The starting design is a 116-residue nanobody that sits against a helical stretch and the neighbouring loops of its target, the Phage Tail Collar Domain from Azospirillaceae. All structures and binding outcomes here are computed, and none has been measured.

Target sequence: MSDSFIGETRYIAGTVIPEGWLKCDGAILPVKKYEALFMVIGWKYGGTPGSGENTTFALPNLMQTPEARSGMTPIIAYRGMFPQQR

Starting nanobody: QVQLVESGGGLVQPRGSLRLSCAASGFTVSDYFMSWYRQAPGKEREMVSTIFKFTGGTNYSDSVKGRFTISRDNAKNTVYLHMNSLKPEDTAVYYCNAFDGRTNPWGQGTQVTVSS

Backbone model:
Amino acid sequence: MSDSFIGETRYIAGTVIPEGWLKCDGAILPVKKYEALFMVIGWKYGGTPGSGENTTFALPNLMQTPEARSGMTPIIAYRGMFPQQR
Amino acid sequence: QVQLVESGGGLVQPRGSLRLSCAASGFTVSDYFMSWYRQAPGKEREMVSTIFKFTGGTNYSDSVKGRFTISRDNAKNTVYLHMNSLKPEDTAVYYCNAFDGRTNPWGQGTQVTVSS
């Protein structure tokens, strides 16, 4: 996982979330705490837009996909390399 | 009205140094995530460095880490890229970018050429 891209999503078979990853459960996060991930995903999945310190964004919610319903855990990286621009 | 203007590019010898400037108008640089990208001929545009809006923390690509430093001067509304120990591989057009979660303006770019 040390060579992941910020915003990369995966399914893992276990329930222990690796360091540098978060569960894709649609959680609302403060932008200030997760600035790098916010630069990658923005408000695409929700949250409270704004310009102040208290603005939030949402993680994707992948808990209803077939993989998650079968017992896998969807995760997203919040640390790592920035993805390339096209 | 929003504008980013890069300057400071040029031809430089290997192991030389340059300072790129990105002057912003129409917005305040501290209200944005400010980044430098670069694009070499035939390659994709890649992130070089960013300075985070809220914490002021910095991030660098592995290829420039330890050699380049991003900084921000709020009084001049300008972001800098201090480039040291330059290599021919650093030859590219360097672009300034701003991001606030809604808008993503780019500058026109400034050419940096490191002779071999």
């Amino acid at each position: 996982m040390s060579d992941s891209f910020i915003g990369e999503t995966r399914y893992i078979a276990g329930t222990v979330i690796p360091e540098g990853w978060l569960k894709c459960d649609g959680a609302i996060l403060p932008v200030k705490k997760y600035e790098a991930l916010f630069m990658v995903i923005g408000w695409k999945y929700g949250g409270t837009p704004g310009s102040g310190e208290n603005t939030t964004f949402a993680l994707p919610n992948l808990m209803q996909t077939p993989e998650a319903r079968s017992g896998m855990t969807p995760i997203i990286a919040y640390r790592g390399m920035f993805p390339q621009q096209r | 009205q929003v504008q980013l203007v890069e300057s400071g590019g040029g031809l430089v010898q290997p192991r030389g140094s340059l300072r790129l400037s990105c002057a912003a108008s129409g917005f305040t640089v501290s209200d944005y995530f400010m980044s430098w990208y670069r694009q070499a001929p035939g390659k994709e545009r890649e992130m070089v460095s960013t300075i985070f809006k809220f914490t002021g923390g910095t991030n660098y690509s592995d290829s420039v880490k330890g050699r380049f430093t991003i900084s921000r001067d709020n009084a001049k509304n300008t972001v800098y890229l201090h480039m040291n120990s330059l290599k021919p591989e650093d030859t590219a057009v360097y672009y300034c970018n701003a991001f606030d979660g809604r808008t993503n303006p780019w500058g026109q770019g400034t050419q940096v050429t490191v002779s071999s």

Residues are numbered sequentially along each chain, without an antibody scheme. The binder's Phe33 in CDR1, Phe52 in CDR2 and Phe99 in CDR3 cover a helical patch formed by target Glu35, Ala36, Phe38 and Met39. The backbone of binder residues 53 to 55 hydrogen-bonds to that glutamate, while the framework meets target Phe82 and Gln85.

What does Phe54Tyr+Thr55Asn do in CDR2? It is expected to hurt greatly, and the mutant has no reliable pose. Binder Phe54 originally lies against target Val31, Lys32, Glu35, Gly52 and Glu53, while binder Thr55 hydrogen-bonds to Glu35 through both backbone and side chain. An added ring hydroxyl may crowd this site, or asparagine may miss the threonine's bonding geometry.

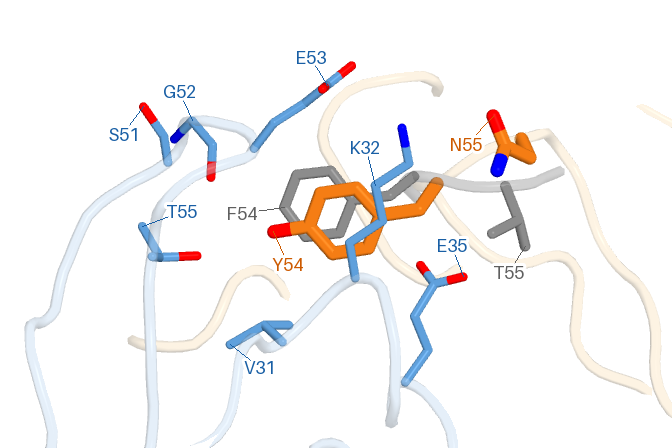
Phe54Tyr+Thr55Asn is overlaid on the earlier pose near target Val31, Lys32 and Glu35, with old side chains gray, new ones orange and target residues blue. The close-ups each come from a single predicted structure, whose polar contacts are dashed; a bond that most other predictions lack is treated as absent in the text.

How does Phe54Pro+Gly101Ser fare? This pair is also expected to hurt badly, leaving the binder's placement uncertain. Proline removes both the aromatic ring and the backbone NH at a position that hydrogen-bonds to target Glu35, a plausible cost. Gly101 in CDR3 only grazes target Phe38 and Trp43, although serine could alter the loop's shape.

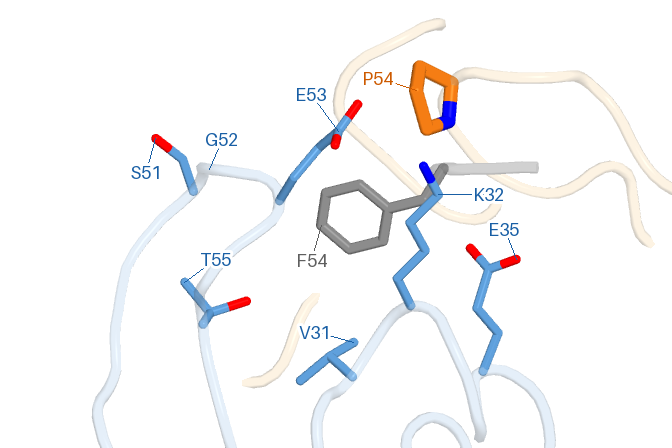
Phe54Pro is overlaid on the earlier pose beside target Val31, Lys32 and Glu35.

What follows from Phe52Ile+Thr55Arg? The mutations are expected to hurt severely, and no dependable complex emerges. Binder Phe52 spans target Glu35, Ala36, Met39 and Phe82, a surface that isoleucine may cover poorly. Arginine complements the charge of Glu35, but may be too long to replace threonine's close hydrogen bond.

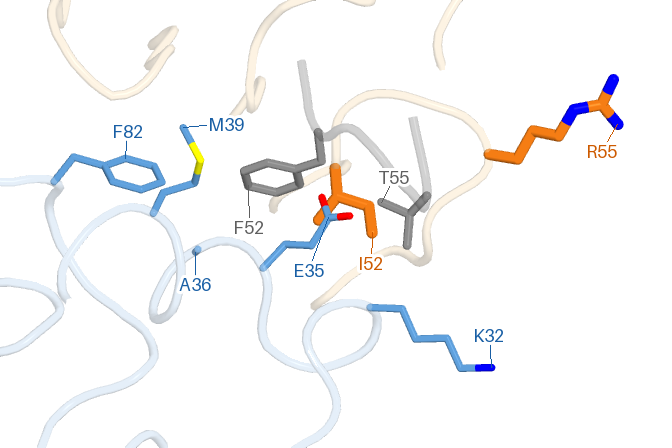
Phe52Ile+Thr55Arg appears with target Glu35, Ala36, Met39 and Phe82.

Would Lys53Ala+Arg102Tyr help or hurt? It is expected to hurt a great deal. Binder Lys53 hydrogen-bonds to the backbone of target Ser51, which alanine's side chain cannot do, and Arg102 in CDR3 rests on target Trp43. Without a trustworthy pose, it is unclear whether tyrosine could take over that contact.

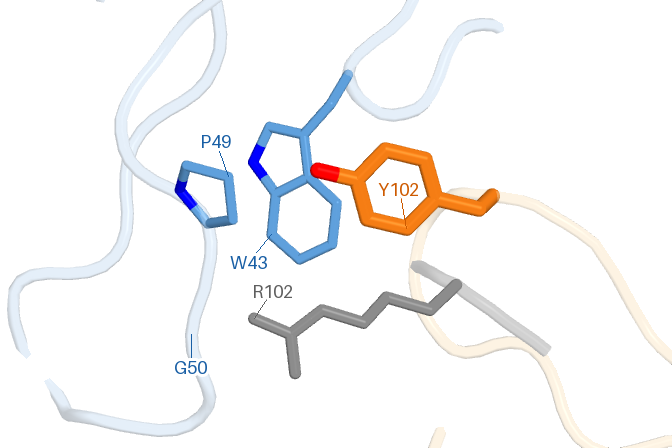
Arg102Tyr is shown near target Trp43, Pro49 and Gly50.

What happens with Phe54Met+Phe99Leu? The expectation is that it hurts heavily, and the pose is unresolved. Both replacements remain hydrophobic, but one removes the ring beside target Val31 and Lys32, and the other the ring against target Phe38 and Met39. Hydrophobicity alone is apparently insufficient at one or both sites.

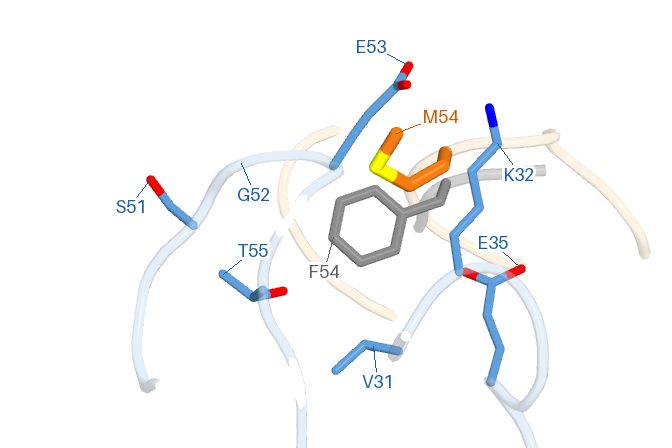
Phe54Met is placed on the earlier pose near target Val31, Lys32 and Glu35.

What about Phe33Leu alone? This CDR1 mutation is expected to hurt sharply, with no convincing placement on the target. The original ring covers target Glu35, Phe38 and Met39. Leucine is smaller and lacks a flat face, so it probably fills that part of the helix surface less well.

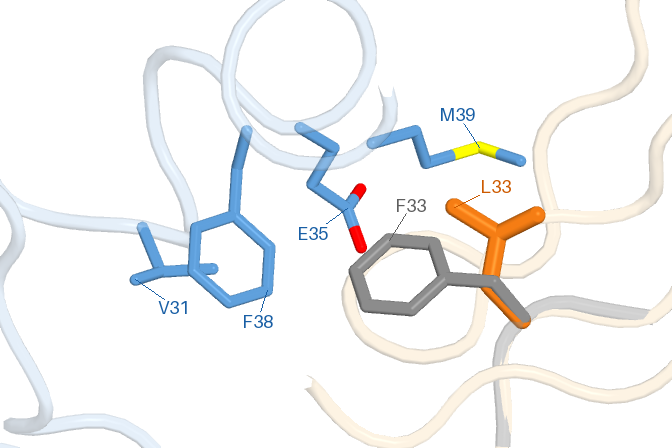
Phe33Leu is overlaid on the earlier pose by target Glu35, Phe38 and Met39.

How does Asn59Ile compare? It is expected to make little difference and is not kept. Either side chain at this CDR2 position leans on target Phe82, while binder Thr50 loses its contact with that ring in the mutant. Any benefit from a more hydrophobic residue may be offset by that loss.

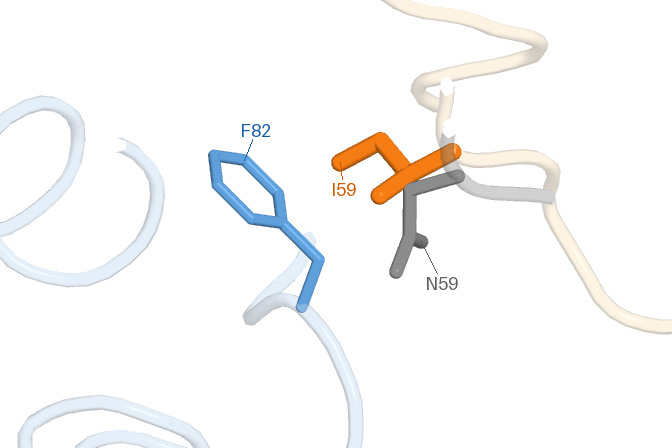
Asn59Ile is shown beside target Phe82.

What is the effect of Phe52Met+Thr55Lys? The pair is expected to hurt greatly, and how it would sit is unclear. Flexible methionine replaces the ring over target Ala36 and Met39, while lysine removes the hydroxyl that bonds to target Glu35. As with arginine, a positive charge near the glutamate does not rescue a mutant that also lacks binder Phe52.

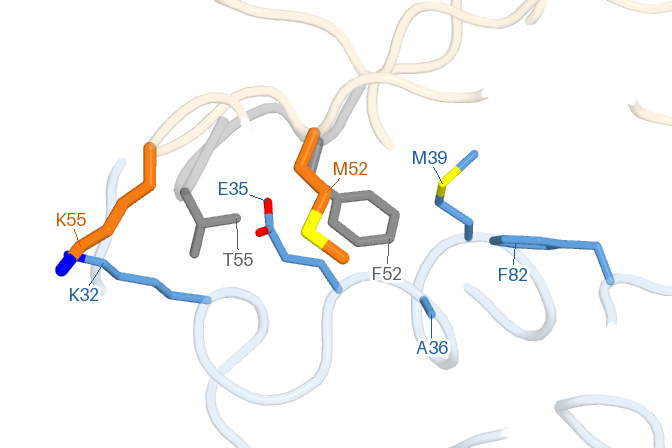
Phe52Met+Thr55Lys is laid onto the earlier pose near target Glu35, Met39 and Phe82.

Where does Thr50Met leave the design? It is expected to hurt, though less drastically. At this CDR2 position, threonine and methionine both touch target Met39 and Phe82, so the contacts do not explain the decline. The starting nanobody remains the best design so far.

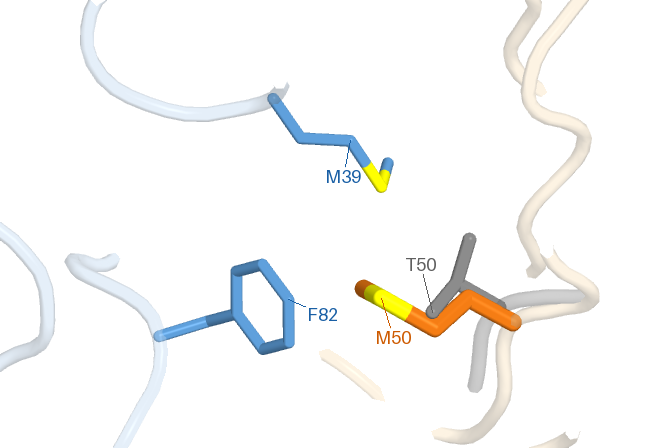
Thr50Met appears with target Met39 and Phe82.

What comes of Phe33His+Arg102Asp? Together these mutations are expected to hurt badly, and the mutant cannot be placed with any certainty. Histidine keeps a ring at binder position 33, but a smaller and more polar one, which may suit target Phe38 and Met39 poorly. Aspartate reverses the charge at binder position 102 and is probably too short to lie along target Trp43 as arginine does. Either change could be responsible.

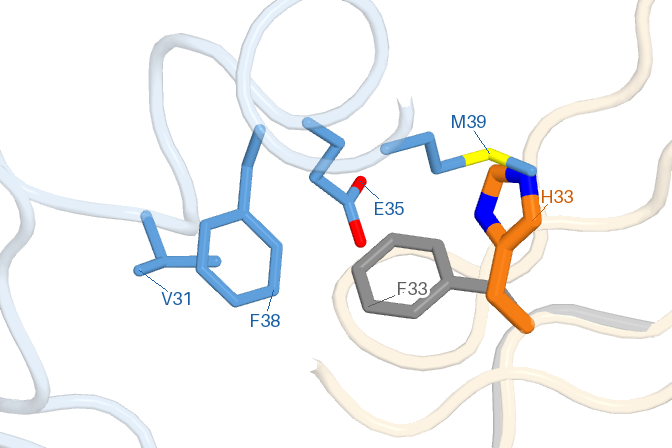
Phe33His is overlaid on the earlier pose near target Val31, Glu35, Phe38 and Met39.

What does Gly57Ser do? It is expected to help, and this mutant becomes the best design so far. Neither residue at this CDR2 position makes lasting contact with the target. New packing appears elsewhere: binder Glu44 against target Gln84, binder Arg45 against target Gln85, and binder Thr55 against target Lys32. Serine is less flexible than glycine and may steady the loop, subtly changing how the nanobody sits.

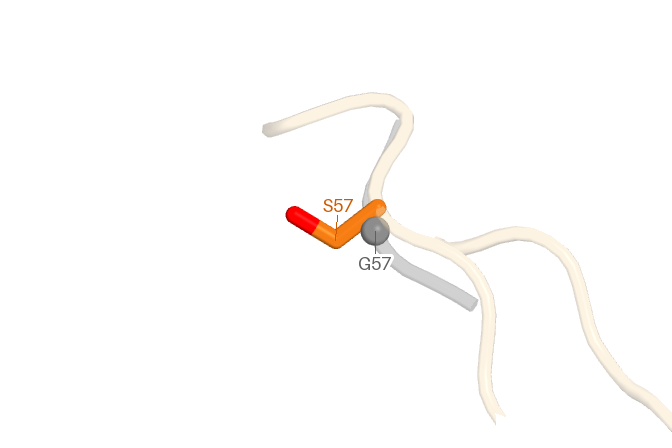
Gly57Ser is shown with no target residue close enough to draw.

With Ser57 in place, how does Phe33Trp+Asn59Gln fare? This pair is expected to help, and both mutations are carried forward. Binder Trp33 retains the contacts with target Glu35, Phe38 and Met39, reaches Val31, and adds a hydrogen bond to Glu35, as its larger ring and NH group allow. Where binder Asn59 by now only brushes target Phe82, the longer glutamine lies against it and bonds to the backbone of target Gly80. Binder Thr55 gives up its packing against Glu35. Either mutation, or both, could account for the gain.

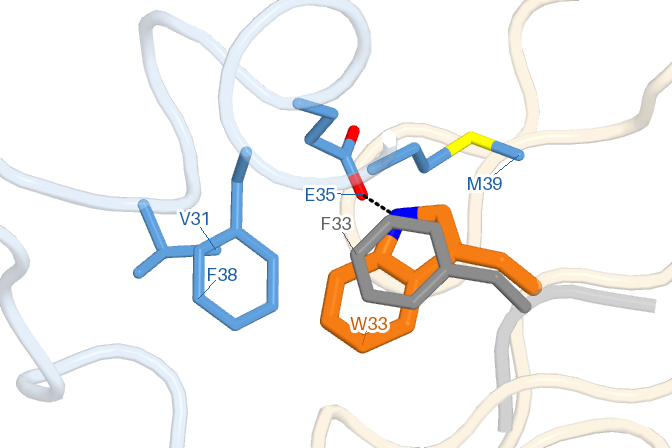
Phe33Trp appears with target Val31, Glu35, Phe38 and Met39.

Would Phe52Leu+Phe54His help or hurt this design? It is expected to hurt severely, leaving no dependable pose. Leucine offers less surface to target Glu35, Ala36 and Met39, and histidine brings a smaller, more polar ring to the site beside target Val31. Their separate effects are unknown.

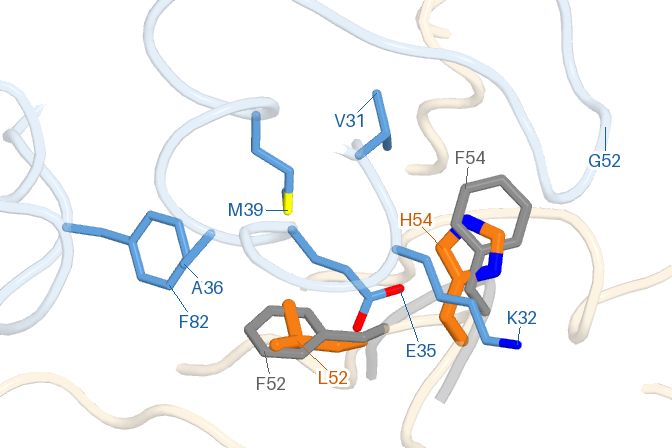
Phe52Leu+Phe54His is shown with target Val31, Glu35, Ala36 and Met39.

How does Lys53Asn fare by itself? This single mutation is expected to hurt greatly, and the arrangement of the complex becomes doubtful. Binder Lys53 bonds to target Glu35 through its backbone and to the backbone of target Ser51 through its side chain. Asparagine could in principle keep the first bond but is probably too short for the second. The earlier mutant with alanine here fits the same reading.

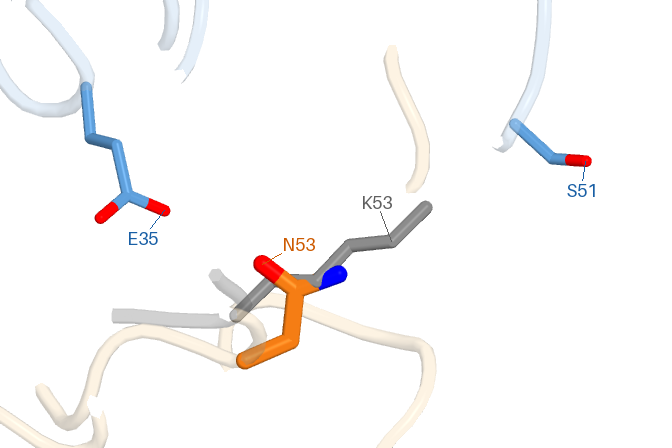
Lys53Asn is laid onto the earlier pose beside target Glu35 and Ser51.

What happens when Phe99Leu is made alone? It is expected to hurt a great deal. Binder Phe99 lies against target Phe38 and Met39, whereas leucine keeps only Met39. Farther away, binder Thr50 loses its contact with target Phe82, and binder Gln59 its hydrogen bond to target Gly80. The CDR3 ring thus seems both to cover the helix and to help seat the rest of the interface.

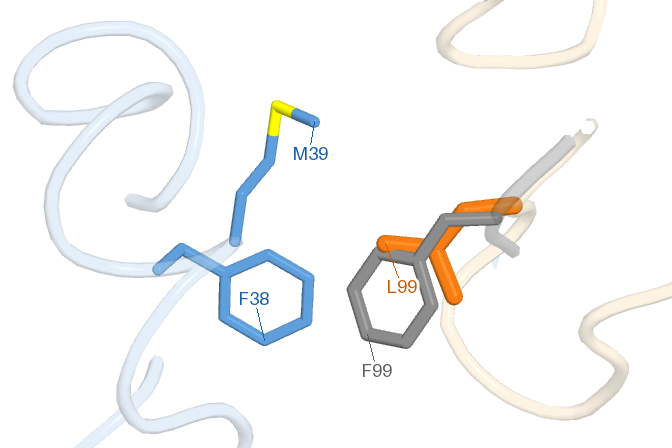
Phe99Leu is shown with target Phe38 and Met39.

Where does Thr50Val+Phe52Asp lead? The mutations are expected to hurt sharply, with no credible pose. Valine is close in size to binder Thr50, which touches target Phe82, but lacks its hydroxyl. Aspartate replaces the ring on target Ala36 and Met39 with a negative charge next to target Glu35. Lost packing and repulsion there seem the likelier cause, though neither mutation is tested alone.

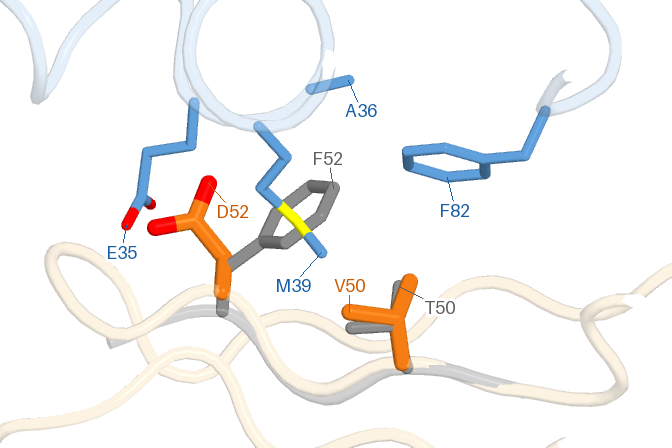
Thr50Val+Phe52Asp is overlaid on the earlier pose near target Glu35, Ala36, Met39 and Phe82.

What about Trp33Phe+Phe52Ile? This combination is expected to hurt badly, and the binder's position is left undetermined. Returning to phenylalanine removes the NH that bonds to target Glu35 and probably the reach to target Val31. Since phenylalanine at position 33 supports a clear pose in the starting design, suspicion falls more on isoleucine, which takes the flat ring away from target Glu35, Ala36 and Met39.

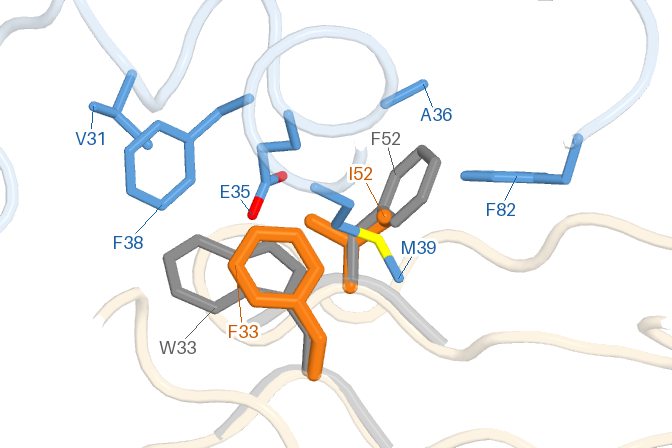
Trp33Phe+Phe52Ile is placed on the earlier pose by target Val31, Glu35, Ala36, Phe38 and Met39.

What is the effect of Gln59Trp+Asn97Gln? The pair is expected to help, and it gives a new best design so far. Binder Trp59 gives up glutamine's hydrogen bond to target Gly80, keeps the contact with target Phe82 and extends onto target Met81. A broad ring on these two hydrophobic side chains may be worth more than the lost bond. Position 97 in CDR3 makes no sustained target contact before or after, but an indirect contribution cannot be excluded.

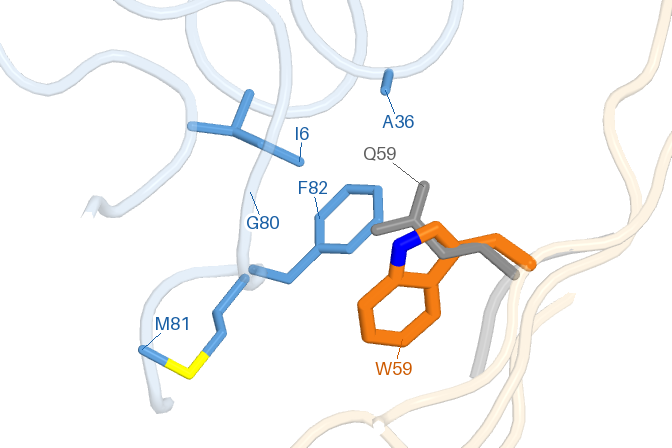
Gln59Trp appears with target Gly80, Met81 and Phe82.

How does Ser35Val+Phe54Arg compare? It is expected to hurt severely, gives no reliable pose and is not kept. Binder Ser35 in CDR1 only skims target Met39, and a branched valine might crowd its neighbours. Arginine puts a flexible, charged chain where the ring of binder Phe54 meets target Val31, Lys32, Glu35, Gly52 and Glu53. The nearby glutamates could attract it, but it may fit the site poorly and be repelled by Lys32.

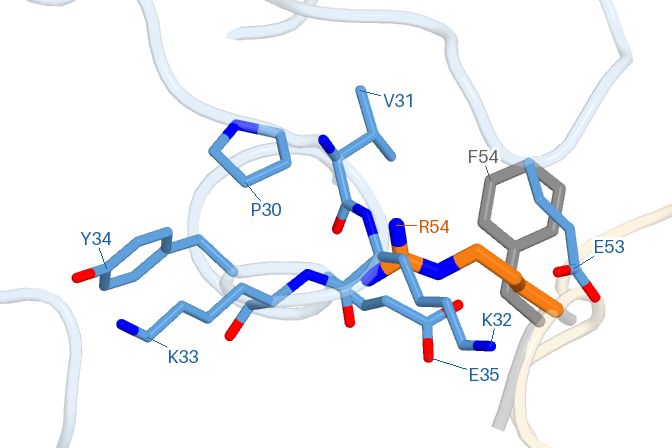
Phe54Arg is overlaid on the earlier pose near target Val31, Lys32, Glu35 and Glu53.

The best design overall carries Phe33Trp+Gly57Ser+Asn59Trp+Asn97Gln relative to the start. It is predicted to be far better than the starting nanobody, and its interface is modelled with confidence.

Final nanobody: QVQLVESGGGLVQPRGSLRLSCAASGFTVSDYWMSWYRQAPGKEREMVSTIFKFTGSTWYSDSVKGRFTISRDNAKNTVYLHMNSLKPEDTAVYYCQAFDGRTNPWGQGTQVTVSS

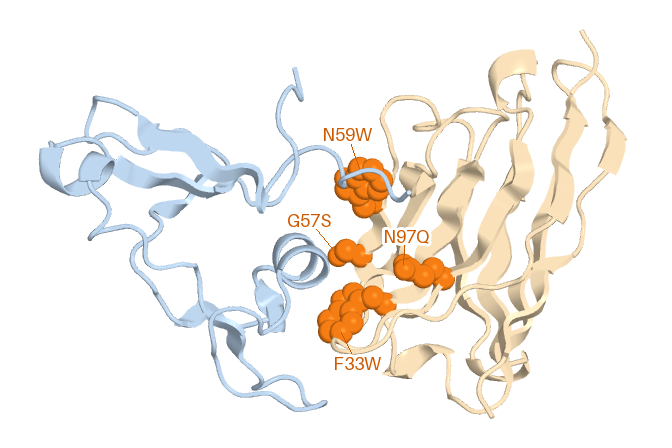
The whole final complex is shown with the target pale blue, the binder pale orange and the side chains that differ from the start as orange spheres.

Against this target, the predictions favor aromatic side chains at binder positions 33, 52, 54 and 99, covering the helical surface from target Val31 to Met39. Single mutations to leucine support this directly at 33 and 99, while the evidence at 52 and 54 comes from paired mutations. The favored designs also keep the CDR2 backbone and Thr55 hydrogen-bonded to target Glu35, with the long binder Lys53 reaching target Ser51.

Tryptophan appears in improved pairs at binder position 33, where it adds a bond to target Glu35, and at 59, where it covers target Met81 and Phe82. Serine is preferred to glycine at binder position 57, despite making no lasting contact. The framework completes the interface at target Phe82 and Gln85, with a salt bridge from binder Glu44 to target Arg86. The predictions argue against trading the central rings for aliphatic, more polar or charged residues, shortening binder Lys53, or lengthening binder Thr50 to methionine.